# Fitting a nanobody to ribonuclease H

How does a binder grip a surface that offers both polar backbone groups and bulky, greasy side chains? This site on a clostridial ribonuclease H combines strands, whose backbone needs precisely aligned hydrogen-bond partners, with a helix bearing aromatic rings.

Target: MKVNIYLETDKQCQACIQRKYGYVIEIMHHGQIVTREGFGCVVSTYHQCNLQALAEALARFHSSCEICIHTKDTFVASRVLRISDLAAGGFKDTKGNEIKNADEWRKVYQPIDRLKLEVSSSAGTHSYSQWLQEEMIKHGDS

Starting nanobody: DVQLVESGGGLVQPGGSLRLSCAASESISSIPLLAWYRQGPGEQRELVAVIFGSGFEKYADSVKGRFTISRDNAKNMVYLLMSNLRPEDTAVYYCNRNAGSPWGQGTQVTVSS

Predicted starting complex, target first:
């Protein structure tokens, strides 16, 4: 079973500020499409916001599958592919210090390890980018 | 949940055109994806076209260049414009938002000389 996770945020600046995020989980099963969506807000950096969205999406998984993570955040897209290596190193750099955003990466890693998820990624604008941004505005104004 | 009702099917000659409609009982603007499927005699249901909330469109290779999916959020309608129809396009056509939703009755399209 192949599953796509699409992430988006309302703001892409690097400051630690209040941000909105959203995700879409897309499942192709027996020629049918199923989607699940979620939204939230957080006071964080851009990367932390994308990791929050990813962790919340992954928390909804209950079985092993292949996942592809779609995000404009090239840092998240690149690093998630090596998350098992990061975990094997205790989420620490070569000097023994915790890597940046180690706590966020641990939250992403837990379901990946528990469910033995096979991970790939795609960086850039995706099929849900505009819809997620529009929906984030509605959730903030409601 | 949103109820989706298909209509606009019929008998048409090869090379002809037909527009299918899918009427929603509620607003579709907050639905991330709507799709048309079809099922030919003795075949499994197959995905034909997808329209995302963003307006992005995706098509099965067999219909690319001949079919156009669209949505009208103000009217709560999804359309499938079918052009240059072929006998192999003969099927019951269904509109759906996701696999968890019940399938409607569909609308029959028959392409025959």
């Amino acid at each position: 079973m192949k599953v796509n996770i699409y992430l988006e945020t309302d703001k892409q600046c690097q400051a630690c500020i209040q941000r909105k995020y959203g995700y879409v989980i897309e499942i192709m099963h027996h020629g049918q499409i199923v989607t699940r969506e979620g939204f939230g807000c957080v006071v964080s950096t851009y990367h932390q916001c994308n990791l929050q969205a990813l962790a919340e999406a992954l928390a909804r998984f209950h079985s092993s599958c292949e996942i592809c993570i779609h995000t404009k955040d090239t840092f998240v897209a690149s690093r998630v592919l090596r998350i098992s290596d990061l975990a094997a190193g205790g989420f620490k750099d070569t000097k023994g210090n915790e890597i940046k955003n180690a706590d966020e990466w641990r939250k992403v890693y837990q379901p990946i390890d528990r469910l033995k998820l096979e991970v790939s990624s795609s960086a850039g604008t995706h099929s849900y980018s505009q819809w997620l941004q529009e929906e984030m505005i509605k959730h903030g104004d409601s | 949940d949103v109820q989706l009702v298909e209509s606009g099917g019929g008998l048409v000659q090869p090379g002809g055109s037909l527009r299918l409609s899918c009427a929603a009982s509620e607003s579709i603007s907050s639905i991330p994806l709507l799709a048309w499927y079809r099922q030919g005699p003795g075949e499994q249901r197959e995905l034909v076209a997808v329209i995302f909330g963003s307006g992005f469109e995706k098509y099965a290779d067999s219909v690319k260049g001949r079919f156009t999916i669209s949505r009208d959020n103000a009217k709560n309608m999804v359309y499938l414009l079918m052009s240059n129809l072929r006998p192999e396009d003969t099927a019951v056509y269904y509109c759906n938002r996701n696999a968890g939703s019940p399938w409607g009755q569909g609308t029959q399209v028959t392409v025959s000389s």

Every structure and outcome here is computed, and none is measured. Numbering is sequential along each chain and follows no antibody scheme.

Initially, binder Y37 and A99 hydrogen-bond to the backbone of target I33, while binder P32 rests against target Y128 and W131. Each mutant is compared with the parent sequence, the best design so far.

## S to N at position 54

Is this CDR2 mutant expected to keep, gain or lose binding? It is likely to lose binding. Binder S54 hydrogen-bonds to the backbone of target S127, but the asparagine mutant cannot be placed reliably, leaving the cause uncertain. Serine stays.

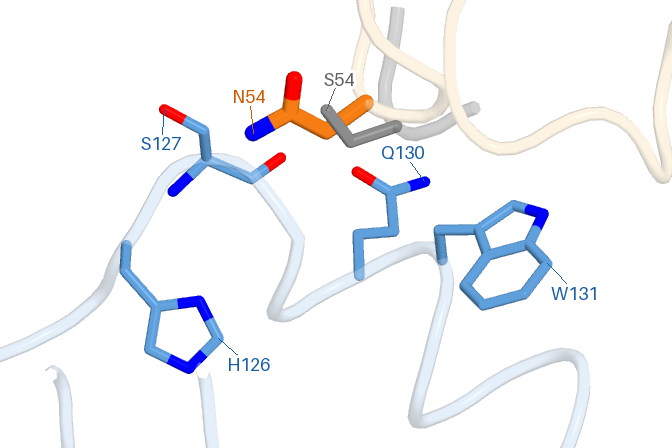
S to N at position 54 near target S127 and Q130, with the old side chain gray, the new orange and target residues blue. Each close-up shows one of several predicted models, with close polar atoms joined by dashes; the discussion ignores those that don't recur across predictions.

## S to L at position 54

Does leucine here hold the target more firmly? No, the prediction is less firmly. Its side chain cannot replace serine's hydrogen bond, which may matter, though no dependable pose shows this. The change is dropped.

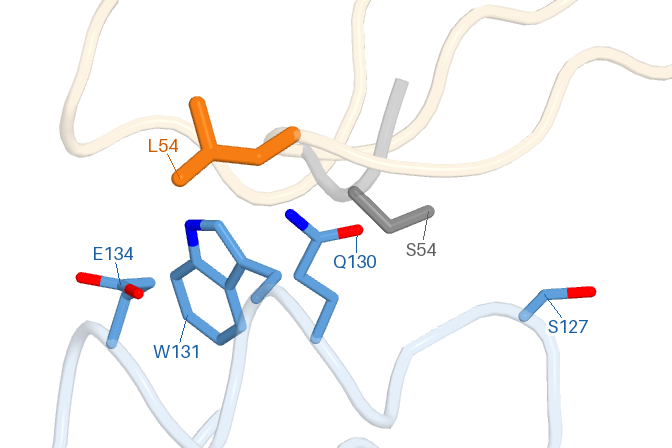
S to L at position 54 near target S127, Q130 and W131.

## N to M at position 98

How would binding shift with methionine in CDR3? It would likely weaken greatly. Binder N98 only grazes target I33, V34 and T35. A longer, nonpolar side chain may fit poorly beside this strand, but the mutant's placement is uncertain. Asparagine stays.

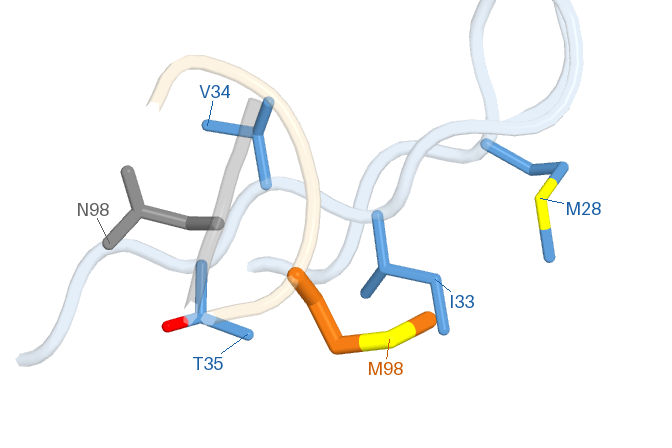
N to M at position 98, overlaid on the parent's pose, near target I33, V34 and T35.

## G to D at position 100

Should we expect aspartate to keep, gain or lose binding? A large gain is predicted. Binder G100 hardly reaches target V34, whereas D100 packs against it and forms a salt bridge with target R36, plausibly anchoring CDR3. Binder L33 and N98 gain contacts with target T35, while binder W103 leaves target Q32. This mutant becomes the parent sequence.

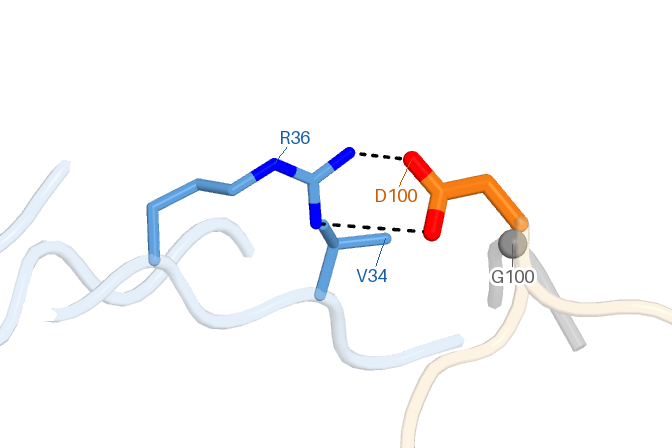
G to D at position 100 near target V34 and R36.

## F to Y at position 56

Does an added hydroxyl make the binder hold more firmly? No, about as firmly in the prediction. Binder Y56 packs against target S127, which F56 only brushes, but the added contact brings no evident benefit. Phenylalanine stays.

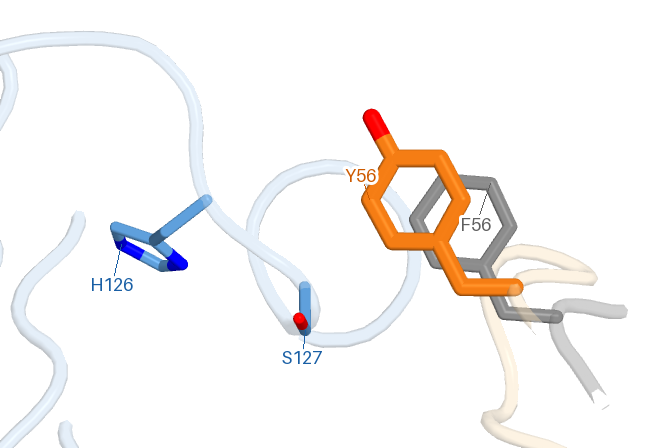
F to Y at position 56 near target H126 and S127.

## S to G at position 29

How would binding respond to glycine in CDR1? It would probably not shift. The binder loses serine's hydrogen bond to target K138 but keeps its backbone bond to target W131, suggesting that the hydroxyl is dispensable. The parent sequence stands.

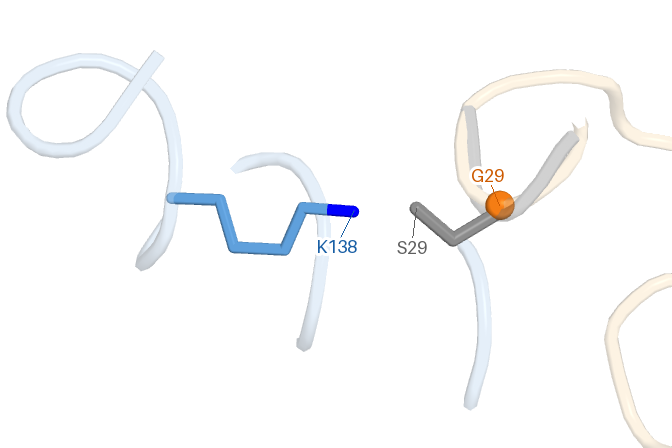
S to G at position 29 near target K138.

## S to L at position 29, I to V at 31, D to I at 100

Is this triple mutant likely to keep, gain or lose binding? It is likely to lose heavily. Binder L29 gives up the bond to target K138, while V31 gains a backbone bond to target W131. Binder I100 still touches target V34 but cannot pair with R36. The missing salt bridge is a plausible cause, though not isolated here. None is kept.

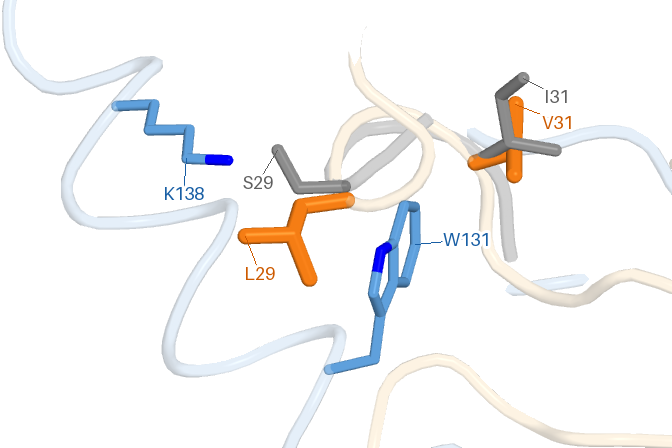
S to L at position 29 and I to V at position 31 near target W131 and K138.

## P to A at position 32

Does alanine leave the target bound more firmly? No, less firmly by prediction. Both residues touch target E37, Y128 and W131, so the contacts alone do not explain it. Proline's ring may shape CDR1 or fill the space better, and it stays.

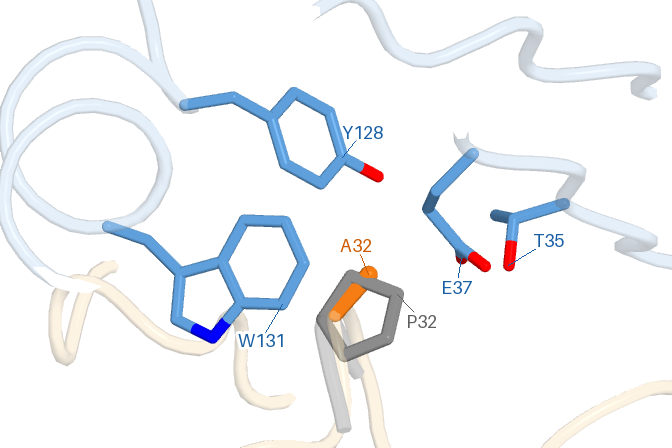
P to A at position 32 near target E37, Y128 and W131.

## P to M at position 32, F to N at 56, D to K at 100

How would these changes shift binding? It would likely weaken sharply. Binder M32 adds target T35 to proline's contacts, and binder N56 hydrogen-bonds to target S127. Binder K100 loses aspartate's contacts, perhaps repelled by target R36. Hydrogen bonds from binder S29 and Y37 also disappear. No single change can take the blame, and all are dropped.

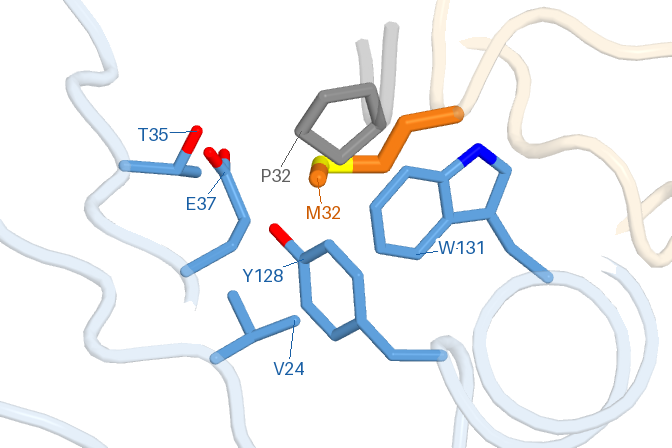
P to M at position 32 near target T35, E37, Y128 and W131.

## I to F at position 31

Would phenylalanine keep, gain or lose binding? It is likely to gain. Binder I31 scarcely meets target W131, whereas F31 hydrogen-bonds to it through the backbone, so the ring may help by repositioning the loop. Binder L47 also reaches target M28. The change carries forward.

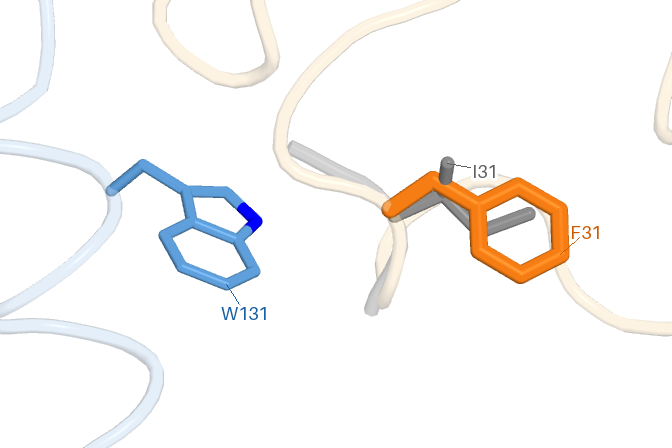
I to F at position 31 near target W131.

## P to K at position 32, N to L at 98, A to H at 99

Does this combination hold the target more firmly? No, far less firmly in the prediction. In the parent sequence, P32 lies against the target's aromatic rings, while N98 and A99 hydrogen-bond to target T35 and I33. Both patches may be disturbed, but the mutant has no reliable pose. It is set aside.

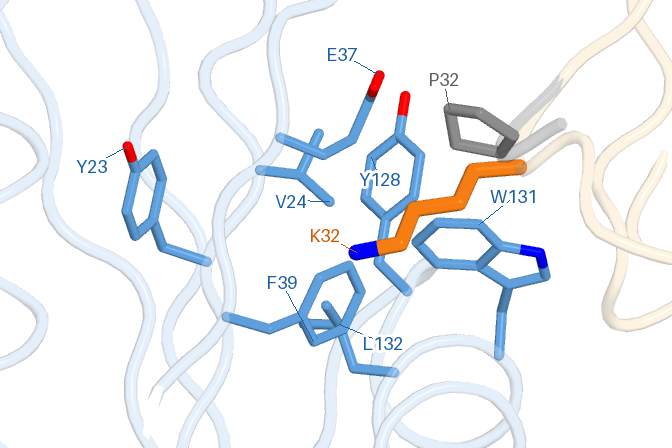
P to K at position 32, overlaid on the parent's pose, near target E37, Y128 and W131.

## S to N at position 54, in the current parent sequence

How would asparagine shift binding now? It would probably not shift. Binder N54 preserves the bond to the backbone of target S127 and adds packing against target Q130. The same change fares worse in the starting design, so context appears to matter. It is not adopted here.

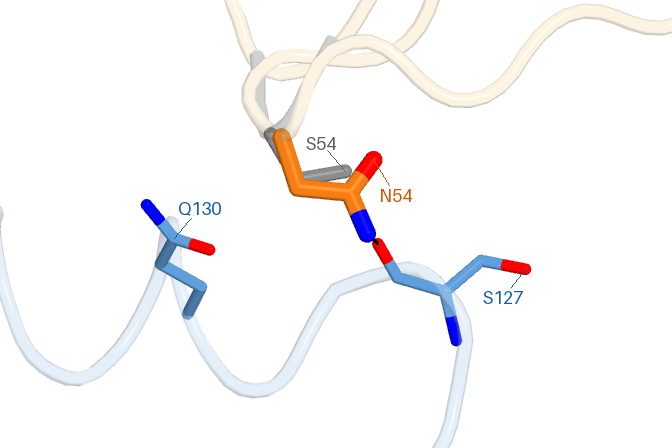
S to N at position 54 near target S127 and Q130.

## K to E at position 58

Is this charge reversal expected to keep, gain or lose binding? It is likely to keep it. Neither residue makes lasting contact with the target, which may explain the indifference. Lysine stays.

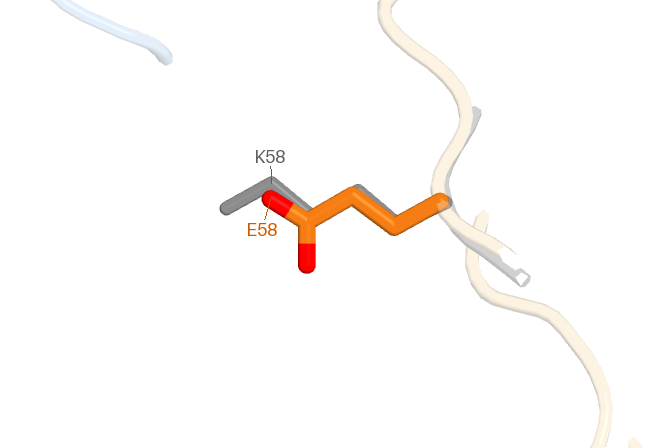
K to E at position 58, with no target residue close enough to draw.

## R to H at position 97

Does histidine give a firmer hold? Yes, a firmer one is predicted. Neither residue steadily touches the target, so the effect is presumably indirect. Binder L33 trades target T35 for Y128, binder L47 trades target M28 for I33, and binder V50 also meets I33. The change carries forward.

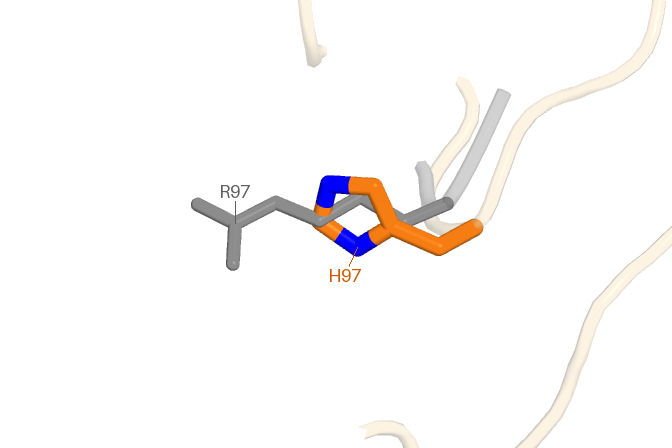
R to H at position 97, with no target residue close enough to draw.

## S to T at position 29, S to N at 54, F to G at 56

How would binding shift with these together? It would probably strengthen. Binder T29 keeps the backbone bond to target W131, N54 exchanges the bond to target S127 for packing on Q130, and G56 makes no lasting contact. Binder A99 gains packing against target I33. The credit cannot be divided, and all three are kept.

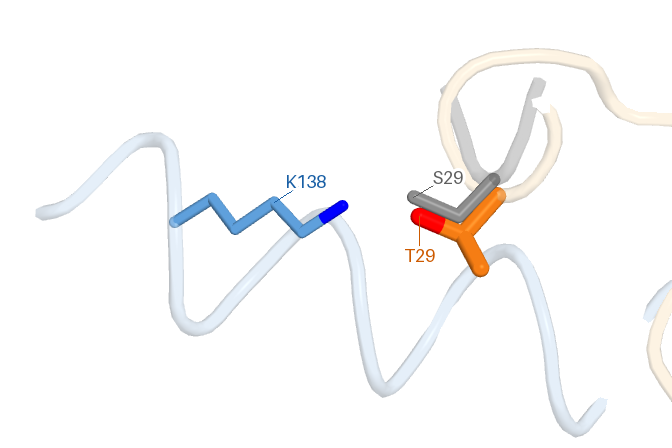
S to T at position 29 near target K138.

## What this target wants

That mutant is the best overall, with a confidently modelled interface and far better predicted binding than the start.

Final nanobody: DVQLVESGGGLVQPGGSLRLSCAASESITSFPLLAWYRQGPGEQRELVAVIFGNGGEKYADSVKGRFTISRDNAKNMVYLLMSNLRPEDTAVYYCNHNADSPWGQGTQVTVSS

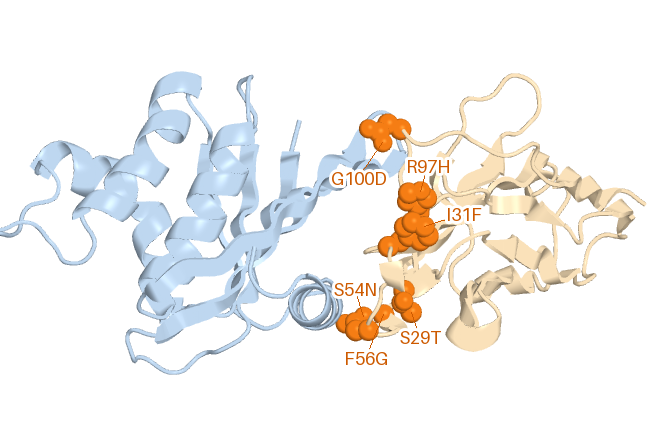
The final complex, with the target pale blue, the binder pale orange and side chains that differ from the start as orange spheres.

Along the target's strand, the predictions favor hydrogen bonds reinforced by a charge pair. Binder Y37 and the small A99 bond to the backbone of target I33, binder N98 bonds to target T35, and the acidic D100 meets target R36. Binder L33 and L47 supply nonpolar packing around target I33.

At the helix, they favor binder P32 against target Y128 and W131, an aromatic F52 beside Y128, and CDR1 backbone bonds to W131. Binder F31 and H97 seem to help indirectly, while T29, N54 and G56 are favored only as a set.

The predictions argue against alanine at binder position 32 and methionine at 98, and against leucine at 54 in the starting design. Nonpolar or positive residues at 100 also look unfavorable, though that evidence comes only from combined changes.